# Editing a nanobody against a YdhG-like domain

A loop tyrosine, offering both an aromatic ring and a hydroxyl, was the most distinctive residue of this site on a YdhG-like domain-containing protein. The binder was a nanobody (VHH). All structures and binding effects here are model predictions, not experimental measurements.

Target: MADSRTNAENTAATDAEAQTFTEEERAAMRERAKEQRRSRRASKADGERDVLEKIAEMDEPDRSMAERIHAIIKESAPDLTPRTWYGMPAYAKNGSVVCFFQSAGKFKTRYATLGFNDSANLDDGTMWPTAYALKELTPADEERIRELVKKAVS

Starting nanobody: QVQLVESGGGVVQAGGSLRLSCAASGSNYKILAMAWYRQAPGNVRRLVAAILIGLNTRNYEDSVRGRFTISRDNAENTVSLQMNSLKPEDTAIYYCNVDSRNRALGPEGESWGQGTQVTVSS

Predicted structure:
């Protein structure tokens, strides 16, 4: 019998092996985790659903900004694959995250961030920005983001 | 390739504390993020806490915010999870996770540890 019981008494604090999940439980957990990874990688729609769920969890103004940025990226760089990345909306090419949206509320920062990883083709001379602080999105900000995303994937 | 070794799991009474540690080793990679995930039987593997290295920001699952603290050793590629005020629902296998730019170690550049079990008794 696998020792699936949680120890309710303090005397078991010295018997860590008696409190471990069984090998059958571990195997089932590993298989569930593989299925989870396979599903996210195999379906662009599943990745987008996961991203939209994370956006829906955000408070304003983060949620509205993330929704707009998601729409902009979907329109401007349709070959990017939406996925969650450490709890964030993210957008990947060939398995590498190109850009991501970091919620101010979830990350406890003064502002949200639109960030770009090294795979983003943003080179411009010898110095260029790779992260932008966001308080709100004006039409001018949205146009700037559209151009940045198009450049990042070029 | 990145190799991850977790430690610090065990059995503890509700209200107690544990500190998990994970050492990342290997060559020719740059780490983008370090994280802890957890999984209990019948559930999917879920993010507990993460550090984004470039922005030096942290994310926590809502159920652990204020109780758990993720930290990174400045001199080493070691990530730790201080878990305070533990509850029975925190019982799970905890996995260290690293995402690296090199992408040598998995389909999406993620590497996973073998897991360390935490059991919180009531």
């Amino acid at each position: 019998m696998a020792d699936s019981r949680t120890n309710a008494e303090n005397t078991a604090a010295t018997d860590a092996e008696a409190q471990t999940f069984t090998e059958e439980e571990r195997a089932a957990m590993r298989e569930r985790a593989k299925e989870q990874r396979r599903s996210r990688r195999a379906s662009k729609a599943d990745g987008e659903r996961d991203v939209l769920e994370k956006i829906a969890e955000m408070d304003e103004p983060d949620r509205s900004m993330a929704e707009r940025i998601h729409a902009i990226i979907k329109e401007s760089a349709p070959d990017l694959t939406p996925r969650t990345w450490y709890g964030m909306p993210a957008y990947a090419k060939n398995g590498s995250v190109v850009c991501f949206f970091q919620s101010a509320g979830k990350f406890k920062t003064r502002y949200a961030t639109l960030g770009f990883n090294d795979s983003a083709n943003l080179d411009d001379g010898t110095m260029w920005p790779t992260a932008y602080a966001l308080k709100e999105l004006t039409p001018a900000d949205e146009e700037r983001i559209r151009e940045l995303v198009k450049k990042a994937v070029s | 390739q990145v190799q991850l070794v977790e430690s610090g799991g065990g059995v503890v009474q509700a209200g107690g504390s544990l500190r998990l540690s994970c050492a990342a080793s290997g060559s020719n990679y740059k780490i983008l993020a370090m994280a802890w995930y957890r999984q209990a039987p019948g559930n999917v593997r879920r993010l507990v806490a993460a550090i984004l290295i470039g922005l030096n920001t942290r994310n926590y699952e809502d159920s652990v915010r204020g109780r758990f603290t993720i930290s990174r050793d400045n001199a080493e590629n070691t990530v730790s999870l201080q878990m305070n005020s533990l509850k029975p629902e925190d019982t799970a296998i905890y996995y260290c996770n690293v995402d690296s730019r090199n992408r040598a170690l998995g389909p999406e550049g993620e590497s996973w540890g073998q897991g360390t079990q935490v059991t919180v008794s009531s």

Numbering is sequential along each chain, not Kabat or IMGT. The tyrosine, target Y86, was surrounded by binder A33, A35, L47, A50, L52, N59, N97 and D99. Target W85, M88, F100, Q102, F107 and D118 also met the CDRs. A script chose the edits, and each mutant was built on and compared with the incumbent, the best design up to that point.

## 1. L32M/D99R

L32M/D99R likely made the binder much looser than the starting design. In CDR1, L32 had rested against target W85, whereas methionine met F21 and M29 in a shifted pose. In CDR3, D99 had hydrogen-bonded to W85 and, through its backbone, to Y86. Arginine touched both rings but made neither bond. Losing those bonds plausibly hurt, though either edit could be responsible.

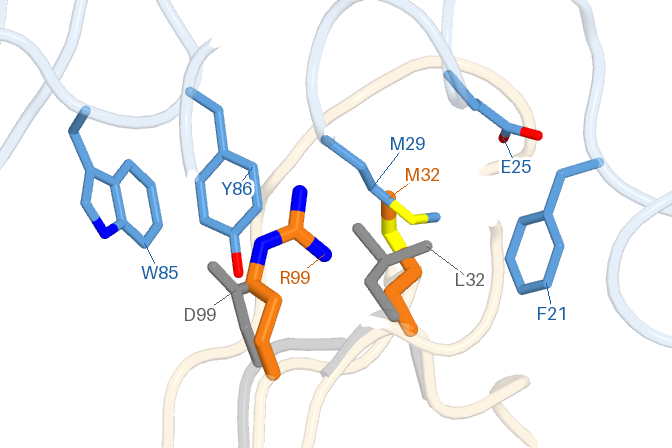
L32M/D99R near target F21, M29, W85 and Y86, with old side chains in gray (overlaid on the new pose), new ones in orange and target residues in blue. Dashes in these pictures mark polar contacts in a single prediction; the text goes by what most predictions agree on, which may be fewer bonds.

## 2. R101W

The R101W variant was predicted to associate less readily than the incumbent. This CDR3 arginine had formed a salt bridge with target D118. Neutral tryptophan could not, and it lay against target E25 and F107 in a different binding arrangement. The lost charge pair may have mattered, but the whole binder moved, so a local explanation is uncertain.

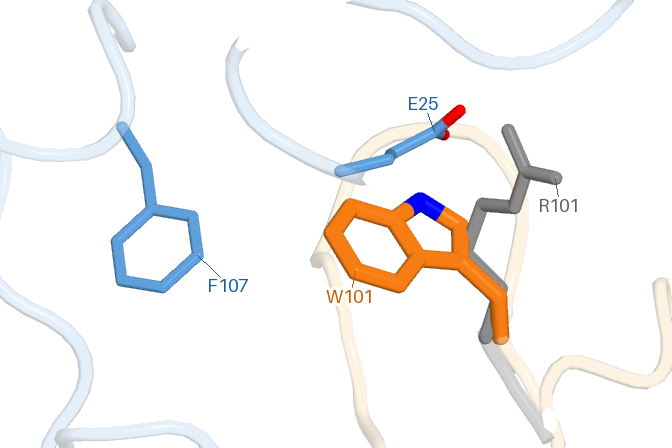
R101W with target E25 and F107, the old binder overlaid on the new pose.

## 3. A33H/N59K

Modeling suggested that A33H/N59K cost the binder a great deal of affinity, and the complex could not be placed reliably. A33 in CDR1 had sat against target Y86, while N59 in CDR2 bonded to that residue's backbone and touched F107. Histidine may have crowded the tyrosine, or the long, charged lysine may have failed to replace the short amide.

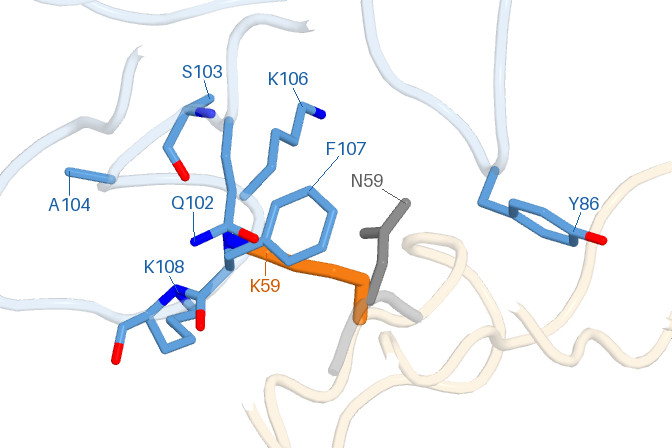
N59K, overlaid on the earlier pose, near target Y86, Q102, K106 and F107.

## 4. T57S

T57S likely loosened binding. In CDR2, T57 had both hydrogen-bonded to target Q102 and nestled against it. Serine kept the bond but lost the close fit, suggesting that threonine's methyl group was useful. The binder moved a little, bringing its L52 to target F107 and its L55 to T113, apparently without making up the difference.

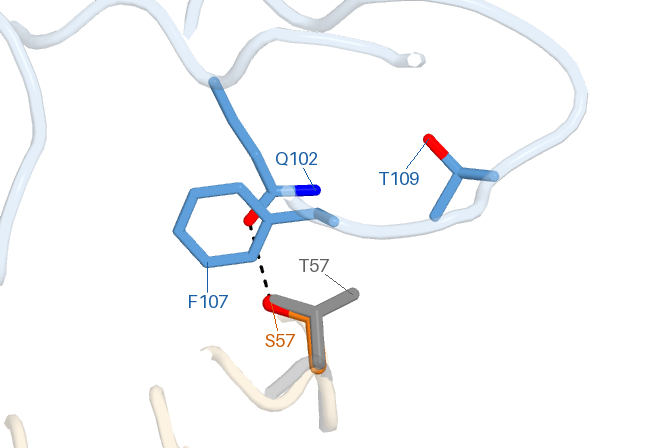
T57S beside target Q102, F107 and T109.

## 5. L52Y

With L52Y, the binder was expected to associate less readily. This CDR2 leucine had lain among target Y86, M88 and F100. Tyrosine kept F100, reached W85 and hydrogen-bonded to N117, but gave up Y86 and M88. I would infer that a compact aliphatic group suited this hydrophobic patch better than a long ring, even one bringing a new bond.

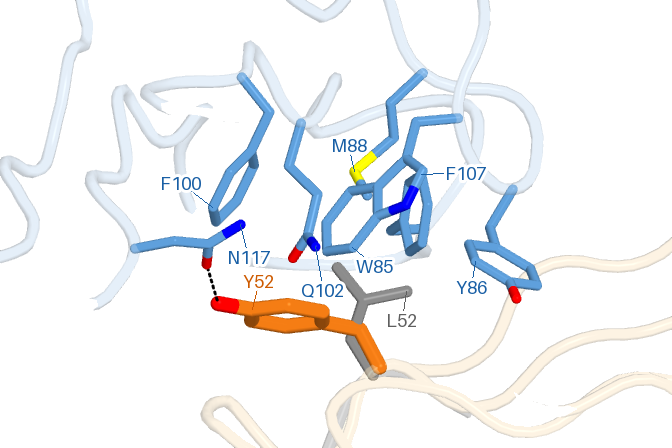
L52Y among target W85, Y86, M88, F100 and N117.

## 6. A35F/L55V

In the model, A35F/L55V lost affinity heavily. A35 in CDR1 had touched target Y86, and L55 in CDR2 had touched F100. The nanobody now docked elsewhere, with its F35 on target R32 and Q36 and its V55 on R26, M29 and R30. A phenyl ring may have taken the space Y86 needed, although the shorter valine could also have contributed.

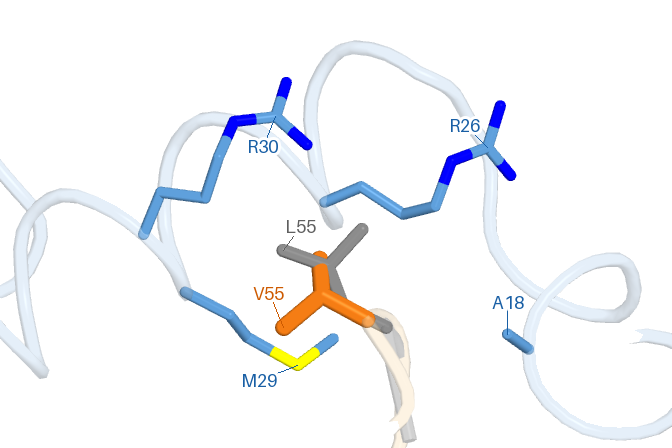
L55V near target R26, M29 and R30, the old binder overlaid on the new pose.

## 7. L52I

L52I likely made the binder tighter, and it became the incumbent. Isoleucine kept leucine's contacts with target Y86 and M88 while exchanging F100 for F107. Elsewhere, binder K30 reached target D118, A33 reached W85 and L55 reached T113. Moving the branch point closer to the backbone preserved size and hydrophobicity, and may have let the neighboring loops settle more snugly.

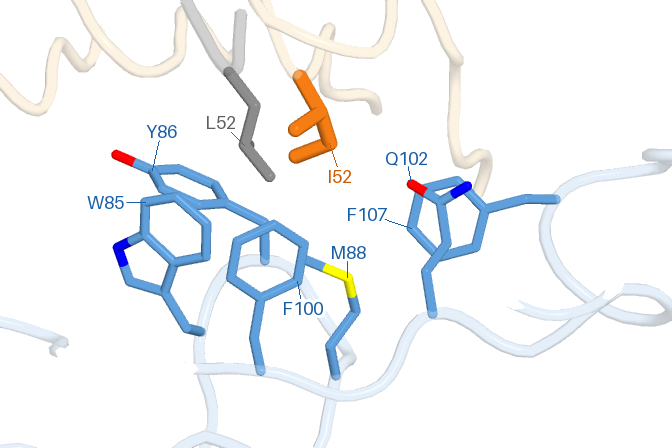
L52I among target Y86, M88, F100 and F107.

## 8. G54S

The G54S variant was predicted to associate about as readily as the incumbent, so L52I alone was carried forward. This CDR2 glycine had no consistent target contact, and serine only grazed F100. A small repositioning also brought binder I52 against F100. The position seemed peripheral enough to accept a small side chain without benefit.

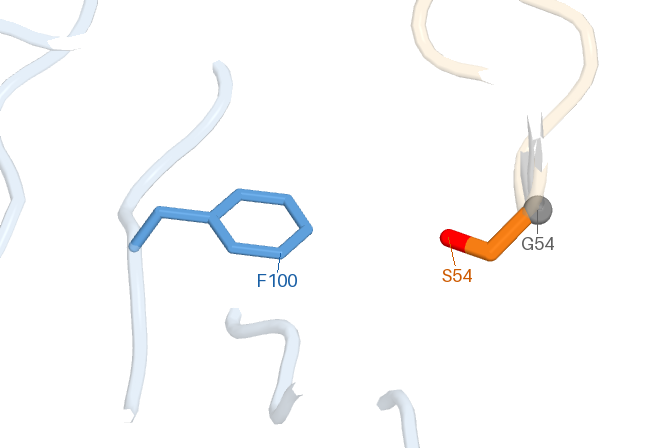
G54S next to target F100.

## 9. R101W/P107T

Modeling suggested that the binder gained affinity upon R101W/P107T, and both CDR3 edits joined L52I in the incumbent. R101 had by now been touching target D118 without a salt bridge, and tryptophan covered both D118 and S119. At binder position 107, threonine only brushed target S96, as proline had.

As the binder shifted, its E108 settled against target S96 and bonded to the backbone of V97. Binder A33 and D99 lost their packing against W85, and binder E110 lost its salt bridge to R83. Removing proline may have freed the loop to adjust. R101W alone had been unfavorable on the starting design, so its effect probably depended on L52I, P107T or both, and neither new edit can take sole credit.

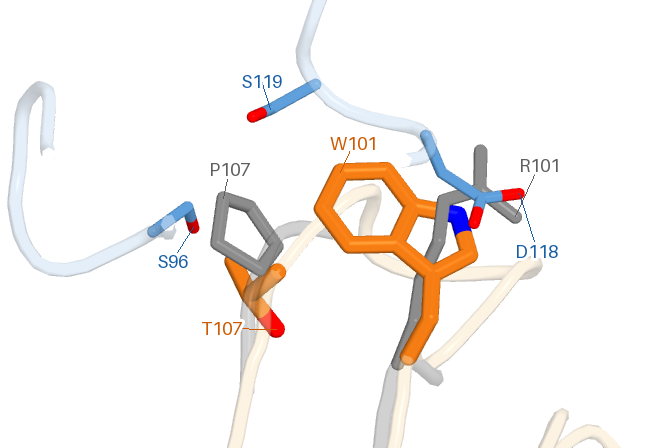
R101W/P107T with target S96, D118 and S119.

## 10. L55I/D99N

L55I/D99N likely gave a looser binder than the incumbent. Isoleucine retained L55's contacts with target F100 and T113 and added Q102, while binder I52 moved from F107 to F100. Asparagine at 99 touched W85 and Y86 but lacked D99's hydrogen bonds. As with D99R, those bonds are a reasonable suspect, since an amide is a weaker acceptor than a carboxylate, but neither edit was isolated.

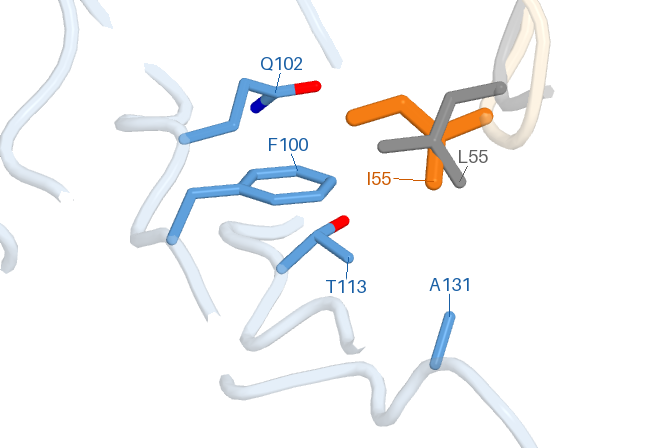
L55I near target F100, Q102, T113 and A131.

## 11. T57L/R58Q

The T57L/R58Q variant was computed to associate far less readily. Leucine touched target Q102 and F107 but had no hydroxyl to keep T57's hydrogen bond. Next door in CDR2, R58 had only skimmed K106 and F107, and glutamine skimmed F107. Binder I52 traded F107 for W85, and framework R65 left target K108. The missing bond and disturbed packing offer the simplest explanation.

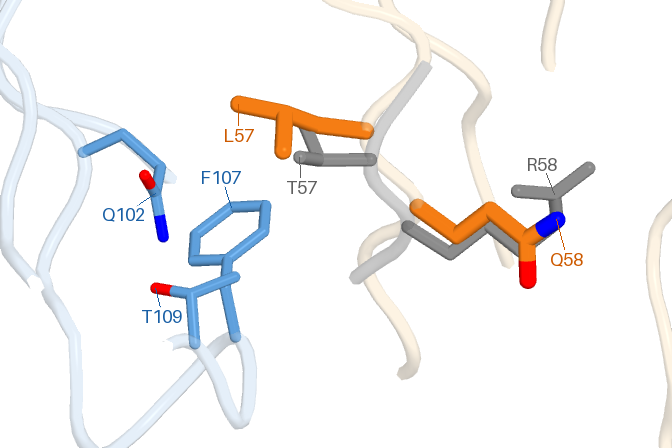
T57L/R58Q near target Q102, F107 and T109.

## 12. T57Q/R58W

Upon T57Q/R58W, predicted affinity dropped sharply. Glutamine stayed against target Q102 but, despite being polar, did not hydrogen-bond to it, perhaps because it was too long. Tryptophan at 58 made only glancing contact with target F107, and binder I52 lost that ring. This fitted a preference for threonine at 57, though the bulky neighbor may have shared the blame.

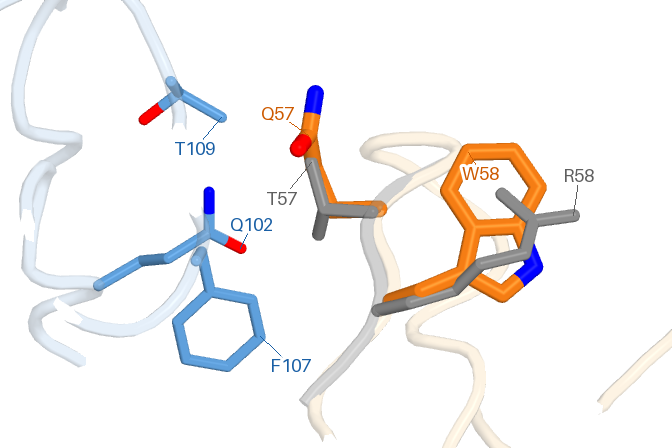
T57Q/R58W near target Q102, F107 and T109.

## 13. R58M

R58M likely left the binder neither tighter nor looser, and it was not kept. Methionine grazed target K106 and F107 just as arginine had, and binder T57 picked up T109. The charge at 58 thus seemed dispensable, which points toward position 57 in the previous two mutants without clearing glutamine or tryptophan at 58.

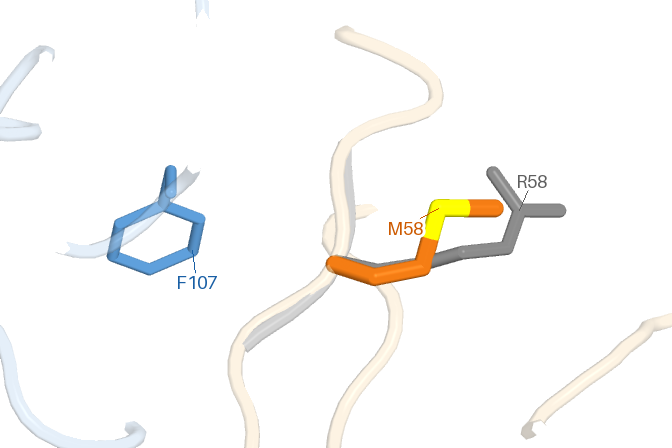
R58M beside target F107, the old binder overlaid on the new pose.

## 14. I52Y/L55F

The I52Y/L55F variant was expected to associate much less readily, and no dependable pose emerged. I52 had fitted against target Y86, M88 and F107, and L55 against F100 and T113. Two aromatic rings may have been too bulky for this stretch of CDR2. That would agree with L52Y, although there were no new contacts to check.

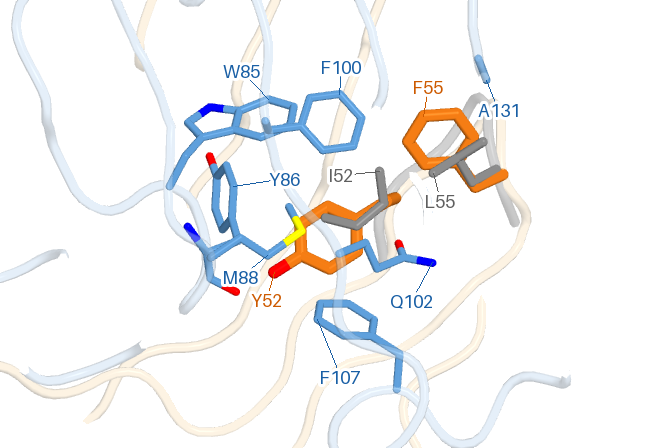
I52Y/L55F, overlaid on the earlier pose, near target Y86, M88, F100 and F107.

## 15. L55D/N97H

Modeling indicated a large loss of affinity upon L55D/N97H, with the binder's placement left uncertain. Aspartate put a charge where L55 had covered target F100 and T113, and burying a charge is costly. Histidine replaced CDR3's N97, which had touched and hydrogen-bonded to Y86. Either change could plausibly have disrupted the interface.

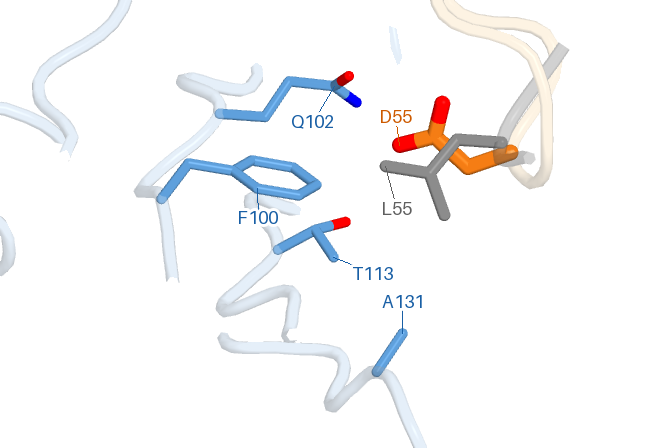
L55D, overlaid on the earlier pose, near target F100, Q102, T113 and A131.

## 16. R58I/W101F

R58I/W101F likely weakened binding. Phenylalanine at 101 kept target D118 but no longer reached S119, and isoleucine at 58 remained marginal, brushing only F107. Binder E110 regained its salt bridge with target R83, without rescuing the mutant. The smaller ring may have covered too little of this loop, though R58I was never tested alone.

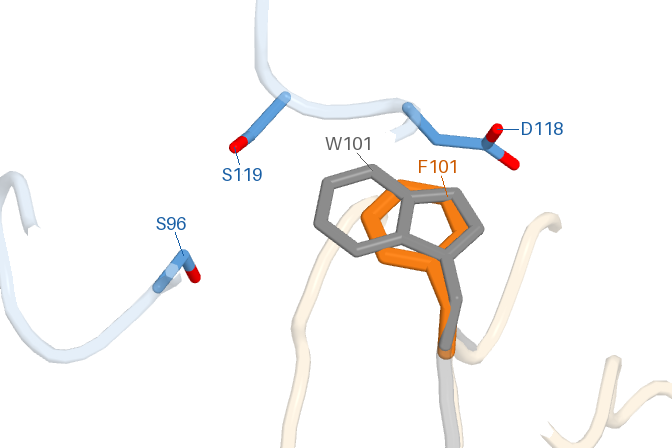
W101F near target S96, D118 and S119.

## 17. K30E

The K30E variant was predicted to associate far less readily than the incumbent. In CDR1, K30 had lain against target D118 and formed a salt bridge with it. Glutamate put a negative charge beside that aspartate, and the binder shifted, bringing its I52 against W85. Turning attraction into repulsion is the natural explanation for this single edit.

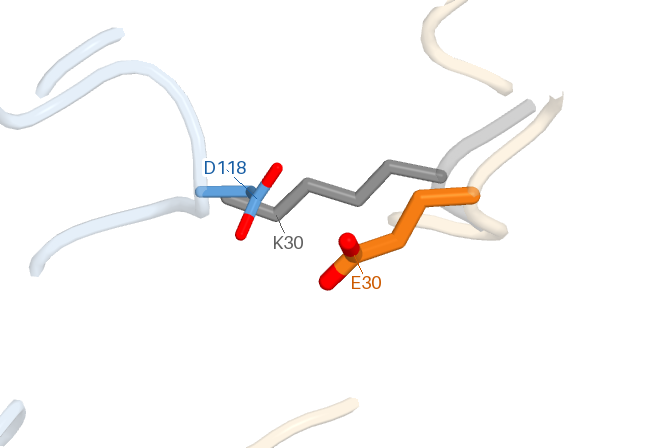
K30E beside target D118, the old binder overlaid on the new pose.

## The resulting design

The best design overall was L52I/R101W/P107T. It was predicted to bind far better than the start, with a confidently modeled interface.

Final nanobody: QVQLVESGGGVVQAGGSLRLSCAASGSNYKILAMAWYRQAPGNVRRLVAAIIIGLNTRNYEDSVRGRFTISRDNAENTVSLQMNSLKPEDTAIYYCNVDSWNRALGTEGESWGQGTQVTVSS

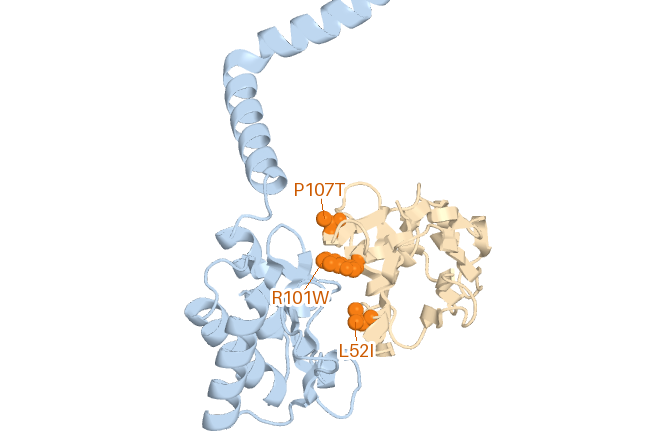
The final complex, with the target in pale blue, the binder in pale orange and the side chains changed by L52I/R101W/P107T as orange spheres.

## What this target wants

The predictions favored a close-fitting cradle for target Y86: small binder A33 and A35, nonpolar L47 and A50, and hydrogen bonds from N59, N97 and D99, with D99 also bonding to W85. Every mutant that altered one of these fared worse, although each carried a second edit.

In CDR2, they favored medium-sized aliphatic side chains, with isoleucine at 52 against target Y86, M88 and F107, and leucine at 55 against F100 and T113. Threonine at 57 supplied both a hydroxyl and a snug fit for target Q102. Positions 54 and 58 accepted serine and methionine, respectively, without gain.

Around target D118, the predictions favored a positive charge at binder 30 and tryptophan at 101, the latter only in the company of I52 and T107. In that setting, binder E108 also engaged the target strand at S96 and V97.

They argued against an acid facing D118, tyrosine at 52 and replacing T57. More tentatively, they disfavored extra bulk around Y86, a charge or ring at 55, and giving up D99's hydrogen bonds.